Reading a nanobody interface on a Listeria cysteine hydrolase

The target, a cysteine hydrolase family protein from Listeria: MANHALLVIDIQNDYFSGGRHPLEKPEAALSQSLREIDQALKKNEPVIIIQHIHAINGPFFRLGTLGAANHPLIEAVATKMGTIIYLTKSKRNSFVDTDLATILESRHIQTLTLCGMKSDWCITDTSLAALKKGYQVKVVKAACTSLSEDIHNQAIQNLAAHGVQIC

The starting nanobody: QVQLQESGGGLVQPGGSLRLSCIASGRISSVDIYGWFRQVPGKERTFVSGIDADSDKTYYVNSVKGRFTISRDRAKNTVYLQMNSLKPEDTAVYYCAAYLFDSGEFYWGQGTQVTVSS

Folding the sequences together gives this model.
């Protein structure tokens, strides 16, 4: 019975080159996130791929656009594995208006590992919410990124100060 | 464990075409996805296209959809990238890649230069 789950947060086309909101070194974060997915699935740990969707007038991740789609490599890996769980969200905190808490509780999850984007937004808000809900929270620093290295590093420091384990 | 060797790069005018080839050898039965990445000096190596080694399902970044086609010849252990309607922004070193899910690792070729200029 697995007590760990991996959350793969917002690895979507608008965060990459040519998207509406490109980030710092998103390809490196993607590569490390693929390693985290592989490790979780080898351990039979649930992998939850979370996709952020804004309204059609939002700044990016607009409903129905190619920019809102998950990165092709995330889809390629997910398609090969039959145990991937997909969720969509519209808020920074992945627990808001989603089935995330129910899925985690039904599987008796105690520890969450987070990877993805952005370190200072959805990664932070979801991590802090998970801590308040009583989860142990791990964030894989190399598998996350933001608009700049400085913003990313500050977000990681803030998470560590709140009791998130930085991997 | 997996060796990859690219060929087919070169200089081409905008609107032209090139076909890249990548011969795979070694423990290729373990490869889950073959792909092409490209790199411009000073920037990260970025995903271009991939093909599932079992199903032949194909994947493309948006900037190349409709212009680039990835394919395989299983008998020759060769992966191709047909590049049509080439643009100056396609100028890069193109790398063949093999992704092994079990190890979580990419294996890379040496790269082949594609230059699109008038």
């Amino acid at each position: 019975m697995a007590n760990h789950a991996l959350l793969v947060i917002d690895i979507q086309n608008d965060y990459f080159s040519g998207g509406r909101h490109p980030l710092e070194k998103p390809e490196a974060a993607l590569s490390q996130s693929l390693r985290e997915i592989d490790q979780a699935l080898k351990k039979n740990e649930p992998v939850i791929i979370i996709q952020h969707i804004h309204a059609i007038n939002g700044p990016f991740f607009r409903l129905g656009t190619l920019g809102a789609a998950n990165h092709p490599l995330i889809e390629a890996v997910a398609t090969k594995m039959g145990t991937i769980i997909y969720l969509t969200k519209s808020k920074r905190n992945s627990f808001v208006d989603t089935d995330l808490a129910t899925i985690l509780e039904s599987r008796h999850i105690q520890t969450l590992t987070l990877c993805g984007m952005k370190s200072d937004w959805c990664i932070t808000d979801t991590s802090l919410a998970a801590l308040k809900k009583g989860y142990q929270v791990k964030v894989v620093k190399a598998a996350c990124t933001s608009l700049s290295e400085d913003i990313h590093n500050q977000a990681i420091q803030n998470l560590a100060a709140h009791g998130v384990q930085i991997c | 464990q997996v060796q990859l060797q690219e060929s087919g790069g070169g200089l081409v005018q905008p609107g032209g075409s090139l076909r890249l080839s990548c011969i795979a050898s070694g423990r290729i039965s373990s490869v889950d996805i073959y792909g092409w990445f490209r790199q411009v000096p000073g920037k990260e190596r970025t995903f271009v296209s991939g093909i599932d080694a079992d199903s032949d399902k194909t994947y493309y970044v948006n900037s190349v959809k409709g212009r680039f086609t990835i394919s395989r010849d299983r008998a020759k252990n060769t992966v191709y990238l047909q590049m049509n309607s080439l643009k100056p922004e396609d100028t890069a070193v193109y790398y063949c890649a093999a992704y092994l899910f079990d190890s979580g690792e990419f294996y890379w070729g040496q790269g082949t230069q594609v230059t699109v200029s008038s």

The site is mostly helical, including the target's charged Arg35, Asp38, Lys42 and Lys80 and its hydrophobic Leu41, Leu73 and Val77. The nanobody meets it with all three CDR loops and part of its framework. Numbering is sequential along each chain, not an antibody scheme. All structures and binding outcomes here are predictions, with no measured affinity behind them. Each step makes substitutions in the best design so far and is compared with it.

Q: In the nanobody's CDR3, Asp102 hydrogen-bonds through its backbone to the target's Lys42. What does D102G do?

A: By the model, the variant is more likely to bind, and it becomes the best design so far. Gly102 keeps that bond and adds a backbone bond to the target's Asp38. Removing the acidic side chain probably lets the loop settle closer to that carboxylate.

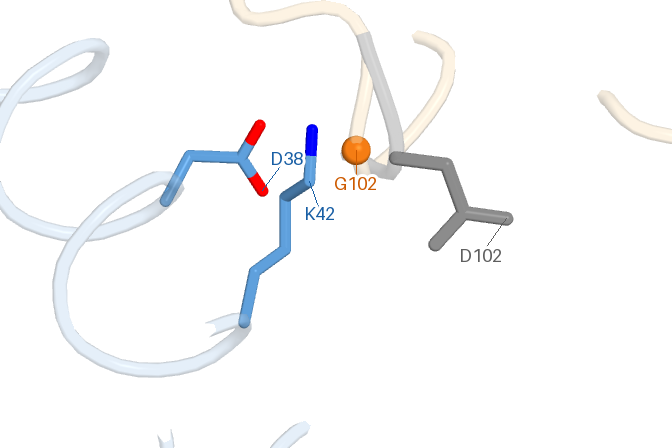
D102G beside the target's Asp38 and Lys42, with the old side chain gray, the new residue orange and target residues blue. Each close-up shows one of several predicted models, with close polar atoms joined by dashes; the discussion ignores those that don't recur across predictions.

Q: Tyr59 in CDR2 rests against the target's Glu75 and Ala76. In CDR3, Gly104 makes a backbone bond to the target's Asp38, and Glu105 a salt bridge to Arg35. How does Y59M + G104K + E105W fare?

A: It is far less likely to bind, by the model, and is dropped. No reliable pose emerges, so the blame cannot be divided.

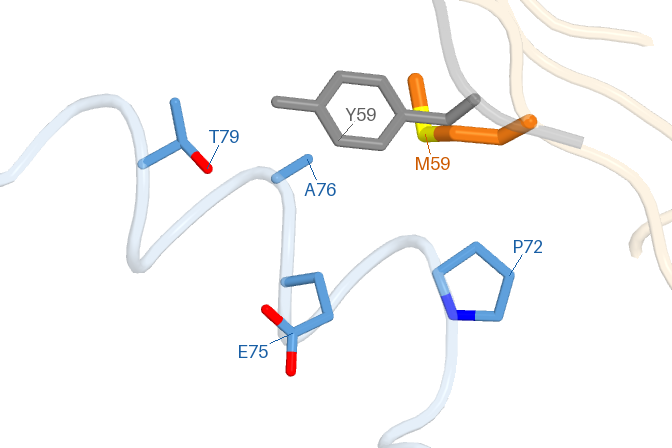
Y59M with the target's Pro72, Glu75, Ala76 and Thr79.

Q: Asp52 and Asp54 in CDR2 both form salt bridges with the target's Lys80, while Glu105 pairs with its Arg35. What follows from D52S + D54K + E105L?

A: Binding becomes much less likely in the model. Ser52 and Lys54 have no lasting target contact, and Leu105 only grazes Arg35. Losing these charge pairs probably outweighs the contacts gained elsewhere in CDR3.

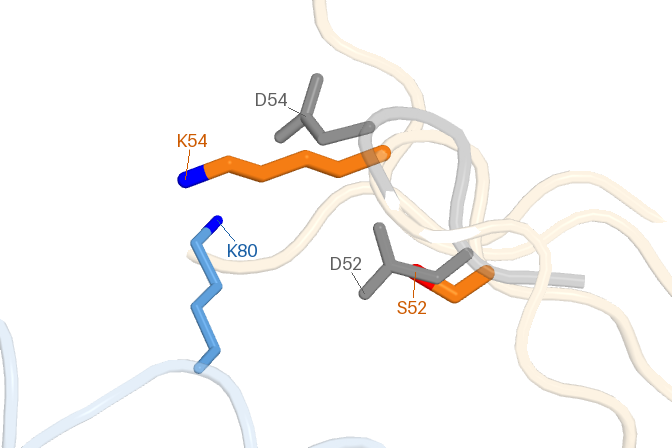
D52S + D54K near the target's Lys80.

Q: Tyr59 lies on the target's Glu75 and Ala76, while the backbones of Gly102 and Gly104 bond to its Asp38. What about Y59F + G102R + G104W?

A: The model rates this far less likely to bind and cannot place it with confidence. Large side chains replacing both glycines may crowd the loop, though no substitution is isolated.

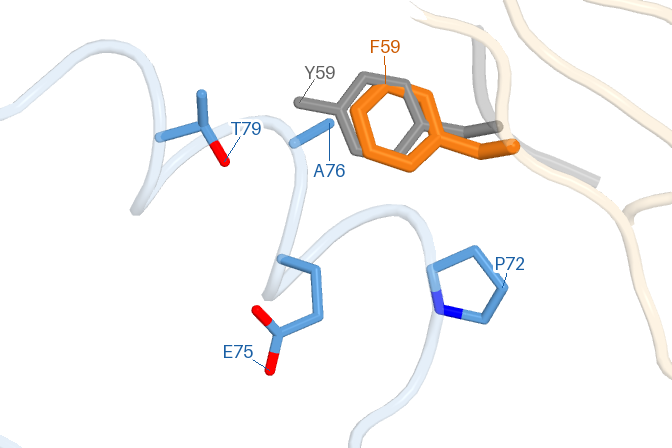
Y59F with the target's Pro72, Glu75, Ala76 and Thr79.

Q: Asp54 pairs with the target's Lys80. What does D54L do alone?

A: The variant is less likely to bind, by the model. Leu54 makes no stable target contact. Leucine resembles aspartate in shape but has no charge, which suggests that the salt bridge is what this position contributes.

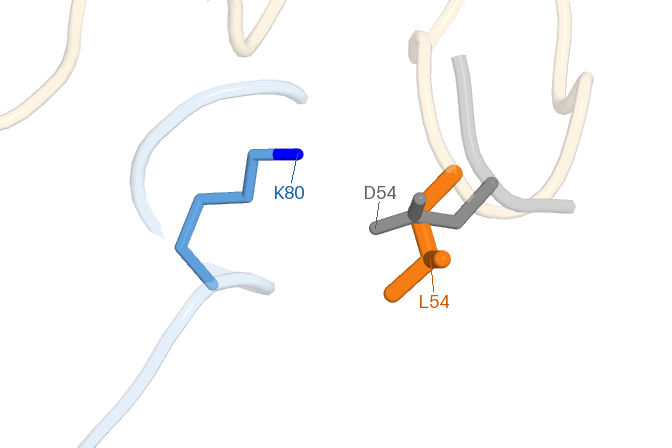
D54L near the target's Lys80.

Q: Asp52 pairs with the target's Lys80, Phe101 in CDR3 packs against its Asp38, Leu41 and Met81, and Gly102 bonds to its Asp38 and Lys42. How does D52N + F101Y + G102R compare?

A: Its predicted chance of binding falls sharply, and no dependable pose remains. The lost charge, the added hydroxyl or the long arginine could each be responsible.

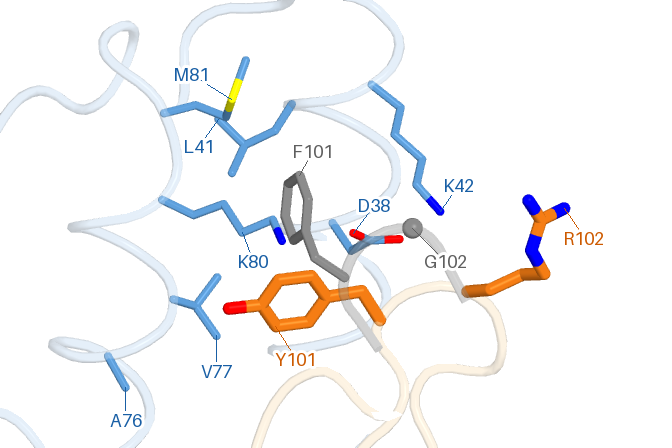
F101Y + G102R among target residues including Asp38, Leu41, Lys42 and Met81.

Q: Y59L + F101V + G104W replaces the rings lying on the target's Ala76 and Leu41, along with a glycine bonded to its Asp38. What is the result?

A: By the model, it is much less likely to bind, and its placement is uncertain. Smaller side chains at 59 and 101 may leave gaps, while tryptophan may not fit at 104.

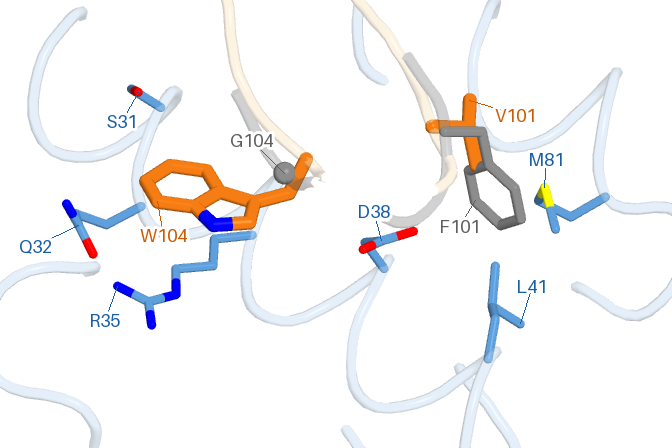
G104W + F101V near the target's Arg35, Asp38, Leu41 and Met81.

Q: Asp54 pairs with the target's Lys80, Tyr99 in CDR3 brushes its Leu34, Asp38 and Val77, and Gly102 bonds to its Asp38 and Lys42. What does D54E + Y99Q + G102D do?

A: It makes binding far less likely in the model, with no trustworthy pose. G102D reverses the first step, but the starting design held a pose with Asp102, so the other substitutions probably contribute.

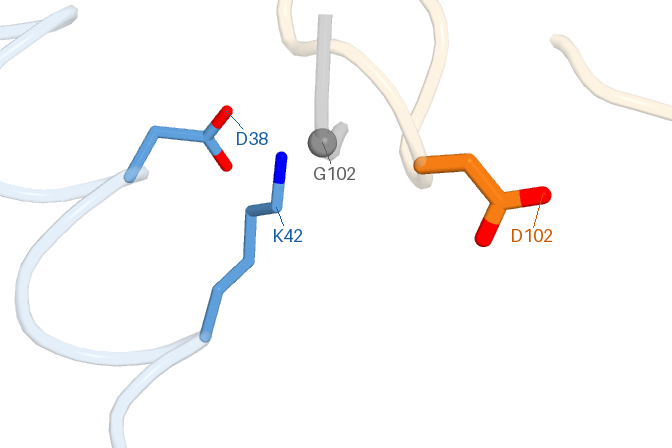
G102D overlaid on the earlier design's pose, with the target's Asp38 and Lys42.

Q: Tyr99 has only light contact with the target's Leu34, Asp38 and Val77. What happens with Y99F alone?

A: The variant is far less likely to bind, by the model. Phe99 packs against the target's Leu34, but the nanobody's Asp32 and Ile33 in CDR1 lose their packing, and its framework Glu44 loses a hydrogen bond. The pose may have shifted, although the contacts do not explain why a missing hydroxyl costs so much.

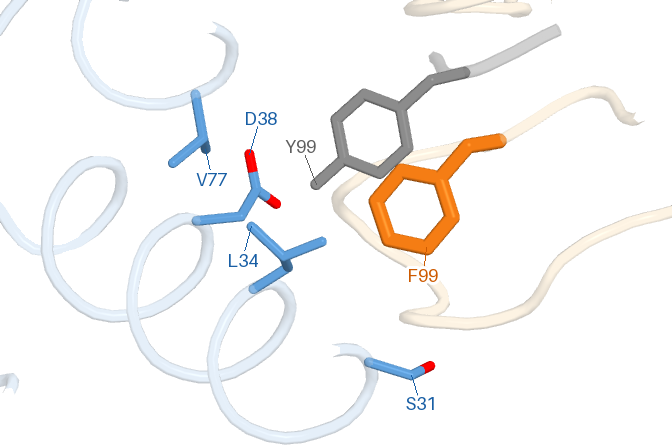
Y99F with the target's Ser31, Leu34, Asp38 and Val77.

Q: In CDR3, Leu100 has no regular target contact, Phe101 packs against the target's Asp38, Leu41 and Met81, and the Ser103 backbone bonds to Asp38. How does L100I + F101L + S103L fare?

A: The model finds it more likely to bind, and all three substitutions carry forward. Ile100 grazes the target's Asp38, Leu101 packs against Leu41 and Lys80, and Leu103 keeps the backbone bond. The nanobody's Tyr99 now rests on the target's Val77. Leucine at 101 may fit this greasy patch better than a ring, but the credit belongs to the set.

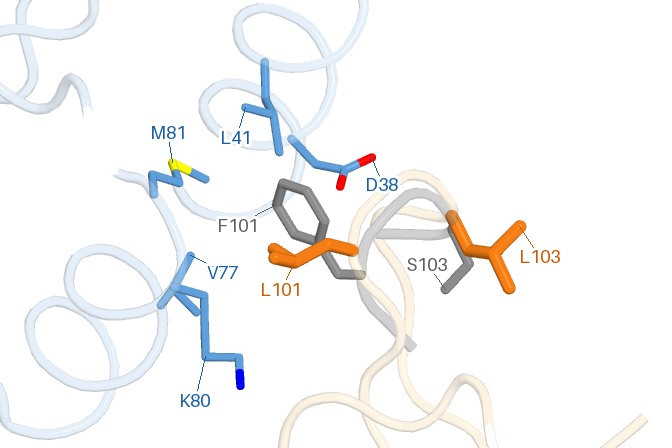
F101L + S103L with the target's Asp38, Leu41, Val77, Lys80 and Met81.

Q: Ser55 in CDR2 has no lasting target contact, Tyr99 rests on the target's Val77, and the Leu103 backbone bonds to its Asp38. What comes of S55D + Y99F + L103A?

A: This variant is more likely to bind, by the model, and becomes the best design so far. Asp55 makes no steady contact, Phe99 skims the target's Leu73, and Ala103 barely reaches Asp38. Elsewhere, the nanobody's Ile33 gains packing on the target's Lys80 and Leu101 on Val77, while Gly102 loses its bond to Lys42. These contacts do not clearly explain the gain. Y99F hurt when tried alone, so its effect seems to depend on the surrounding sequence.

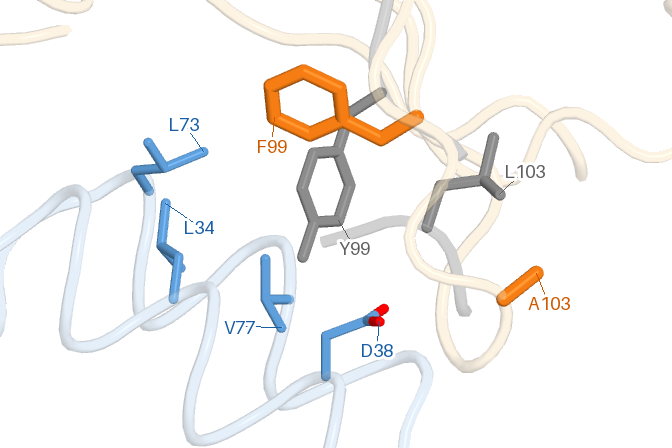
Y99F + L103A with the target's Leu34, Asp38, Leu73 and Val77.

Q: Asp54 pairs with the target's Lys80, Phe99 skims its Leu73, and Gly104 bonds to its Asp38. What about D54S + F99Q + G104N?

A: The modelled likelihood of binding drops steeply, and no clear pose is found. Losing the Asp54 charge plausibly contributes, as it seemed to with D54L.

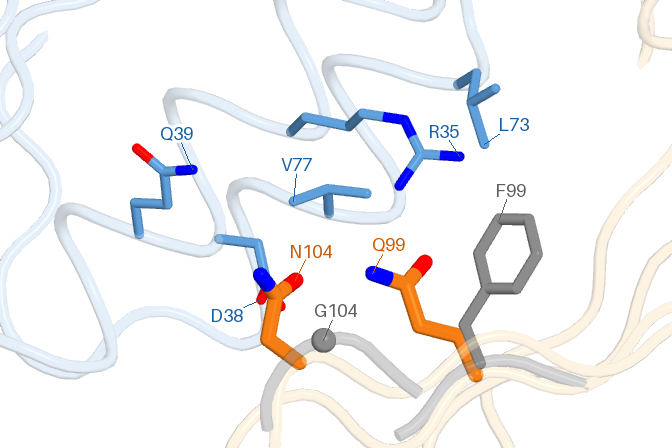
G104N + F99Q overlaid on the earlier design's pose, near the target's Arg35, Asp38, Leu73 and Val77.

Q: Asp52 and Asp54 hold the target's Lys80, and Phe106 in CDR3 lies against its Arg35 and Asp38. How does D52N + D54H + F106Y compare?

A: It is much less likely to bind, by the model, and has no settled pose. Removing both acids is a plausible cause, so F106Y cannot be judged separately.

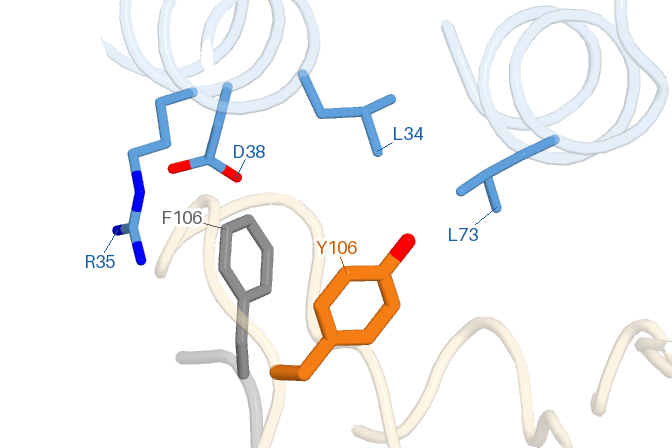
F106Y overlaid on the earlier design's pose, with the target's Leu34, Arg35, Asp38 and Leu73.

Q: The Gly102 backbone bonds to the target's Asp38. What does G102Y do alone?

A: Predicted binding becomes far less likely, and the model cannot place the nanobody reliably. A large ring probably has no room where the loop approaches the helix.

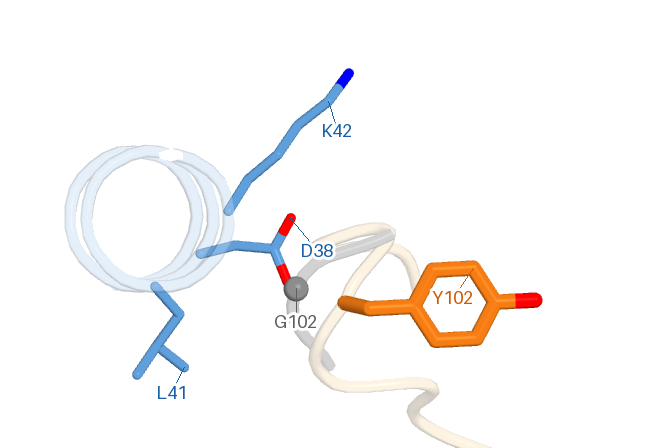
G102Y overlaid on the earlier design's pose, with the target's Asp38, Leu41 and Lys42.

Q: Gly104 also bonds to the target's Asp38, with Arg35 nearby. What happens with G104D?

A: By the model, the variant is far less likely to bind. Asp104 keeps the backbone bond and gains a salt bridge to Arg35, but its charge sits close to the like charge of Asp38. Repulsion may contribute, as may the loss of glycine's compactness and flexibility.

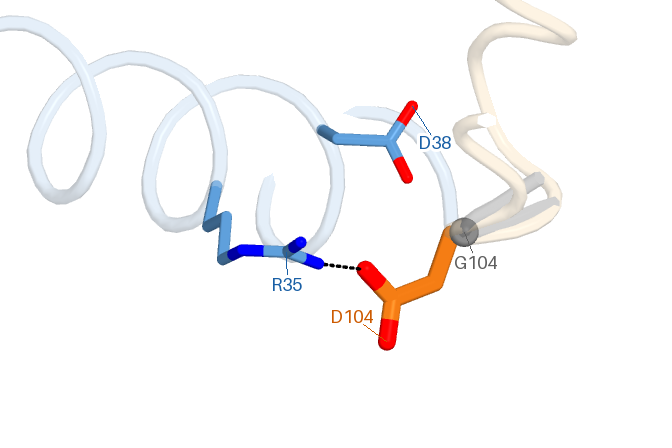
G104D with the target's Arg35 and Asp38.

Q: G104K puts a positive charge on that same backbone contact with the target's Asp38. How does it fare?

A: The model finds it much less likely to bind and gives no reliable pose. Since both charges fare badly, the simpler inference is that this position needs glycine's size or backbone freedom.

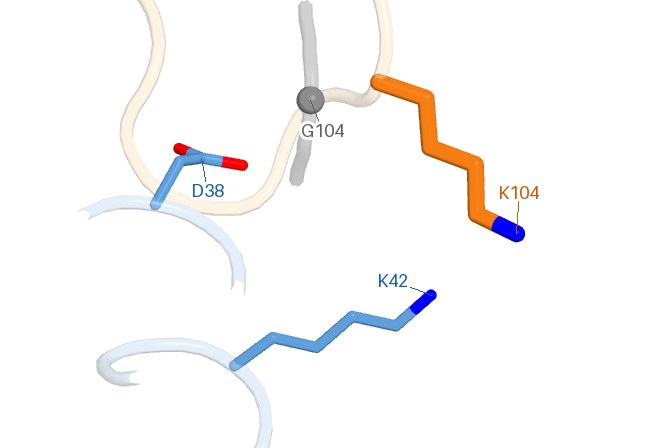
G104K overlaid on the earlier design's pose, with the target's Asp38 and Lys42.

Q: What does G102P do at the other glycine bonded to the target's Asp38?

A: It leaves the nanobody far less likely to bind, by the model. Pro102 only brushes the target's Asp38 and Lys42, and the nanobody's Ile33 and Phe37 lose packing. Proline has no backbone NH to donate and stiffens the loop. Together with the aspartate and tyrosine results, this suggests that position 102 works best without a side chain.

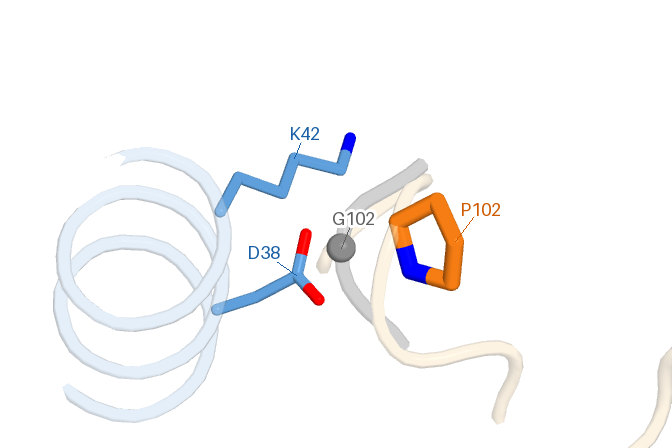
G102P with the target's Asp38 and Lys42, the old binder overlaid on the new pose.

The best design overall differs from the start by S55D + Y99F + L100I + F101L + D102G + S103A. By the model, it is far more likely to bind than the start, and its interface is confidently predicted.

Its sequence: QVQLQESGGGLVQPGGSLRLSCIASGRISSVDIYGWFRQVPGKERTFVSGIDADDDKTYYVNSVKGRFTISRDRAKNTVYLQMNSLKPEDTAVYYCAAFILGAGEFYWGQGTQVTVSS

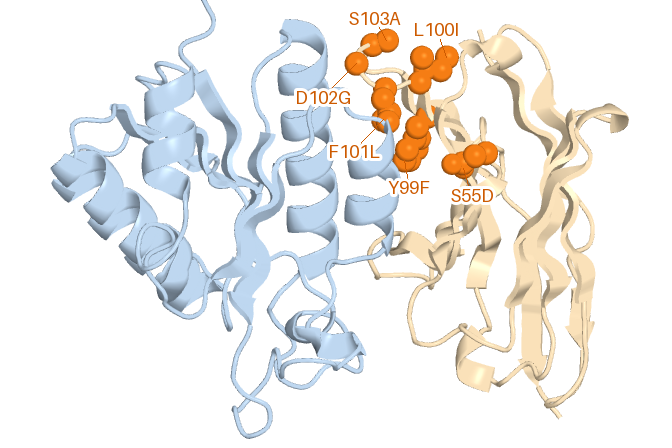
The final complex, with the target pale blue, the nanobody pale orange and side chains that differ from the start as orange spheres.

The predictions favor a binder that offers acids to the target's Lys80, from Asp52 and Asp54, and backbone hydrogen bonds to its Asp38, from Gly102 and Gly104. Hydrophobic side chains cover the surface around the target's Leu73, Ala76 and Val77: Ile33, Phe37, Phe47, Tyr59 and Leu101. The nanobody's Phe106 lies against the target's Arg35 and Asp38, and its Glu44 bonds to the backbone of the target's Glu27 and Ala28. Among these positions, only 54, 102 and 104 were tested singly, so they carry the firmest evidence. The predictions argue against removing the CDR2 acids, putting bulk, charge or proline in place of the two glycines, and assuming that a substitution at 99 behaves the same in every background.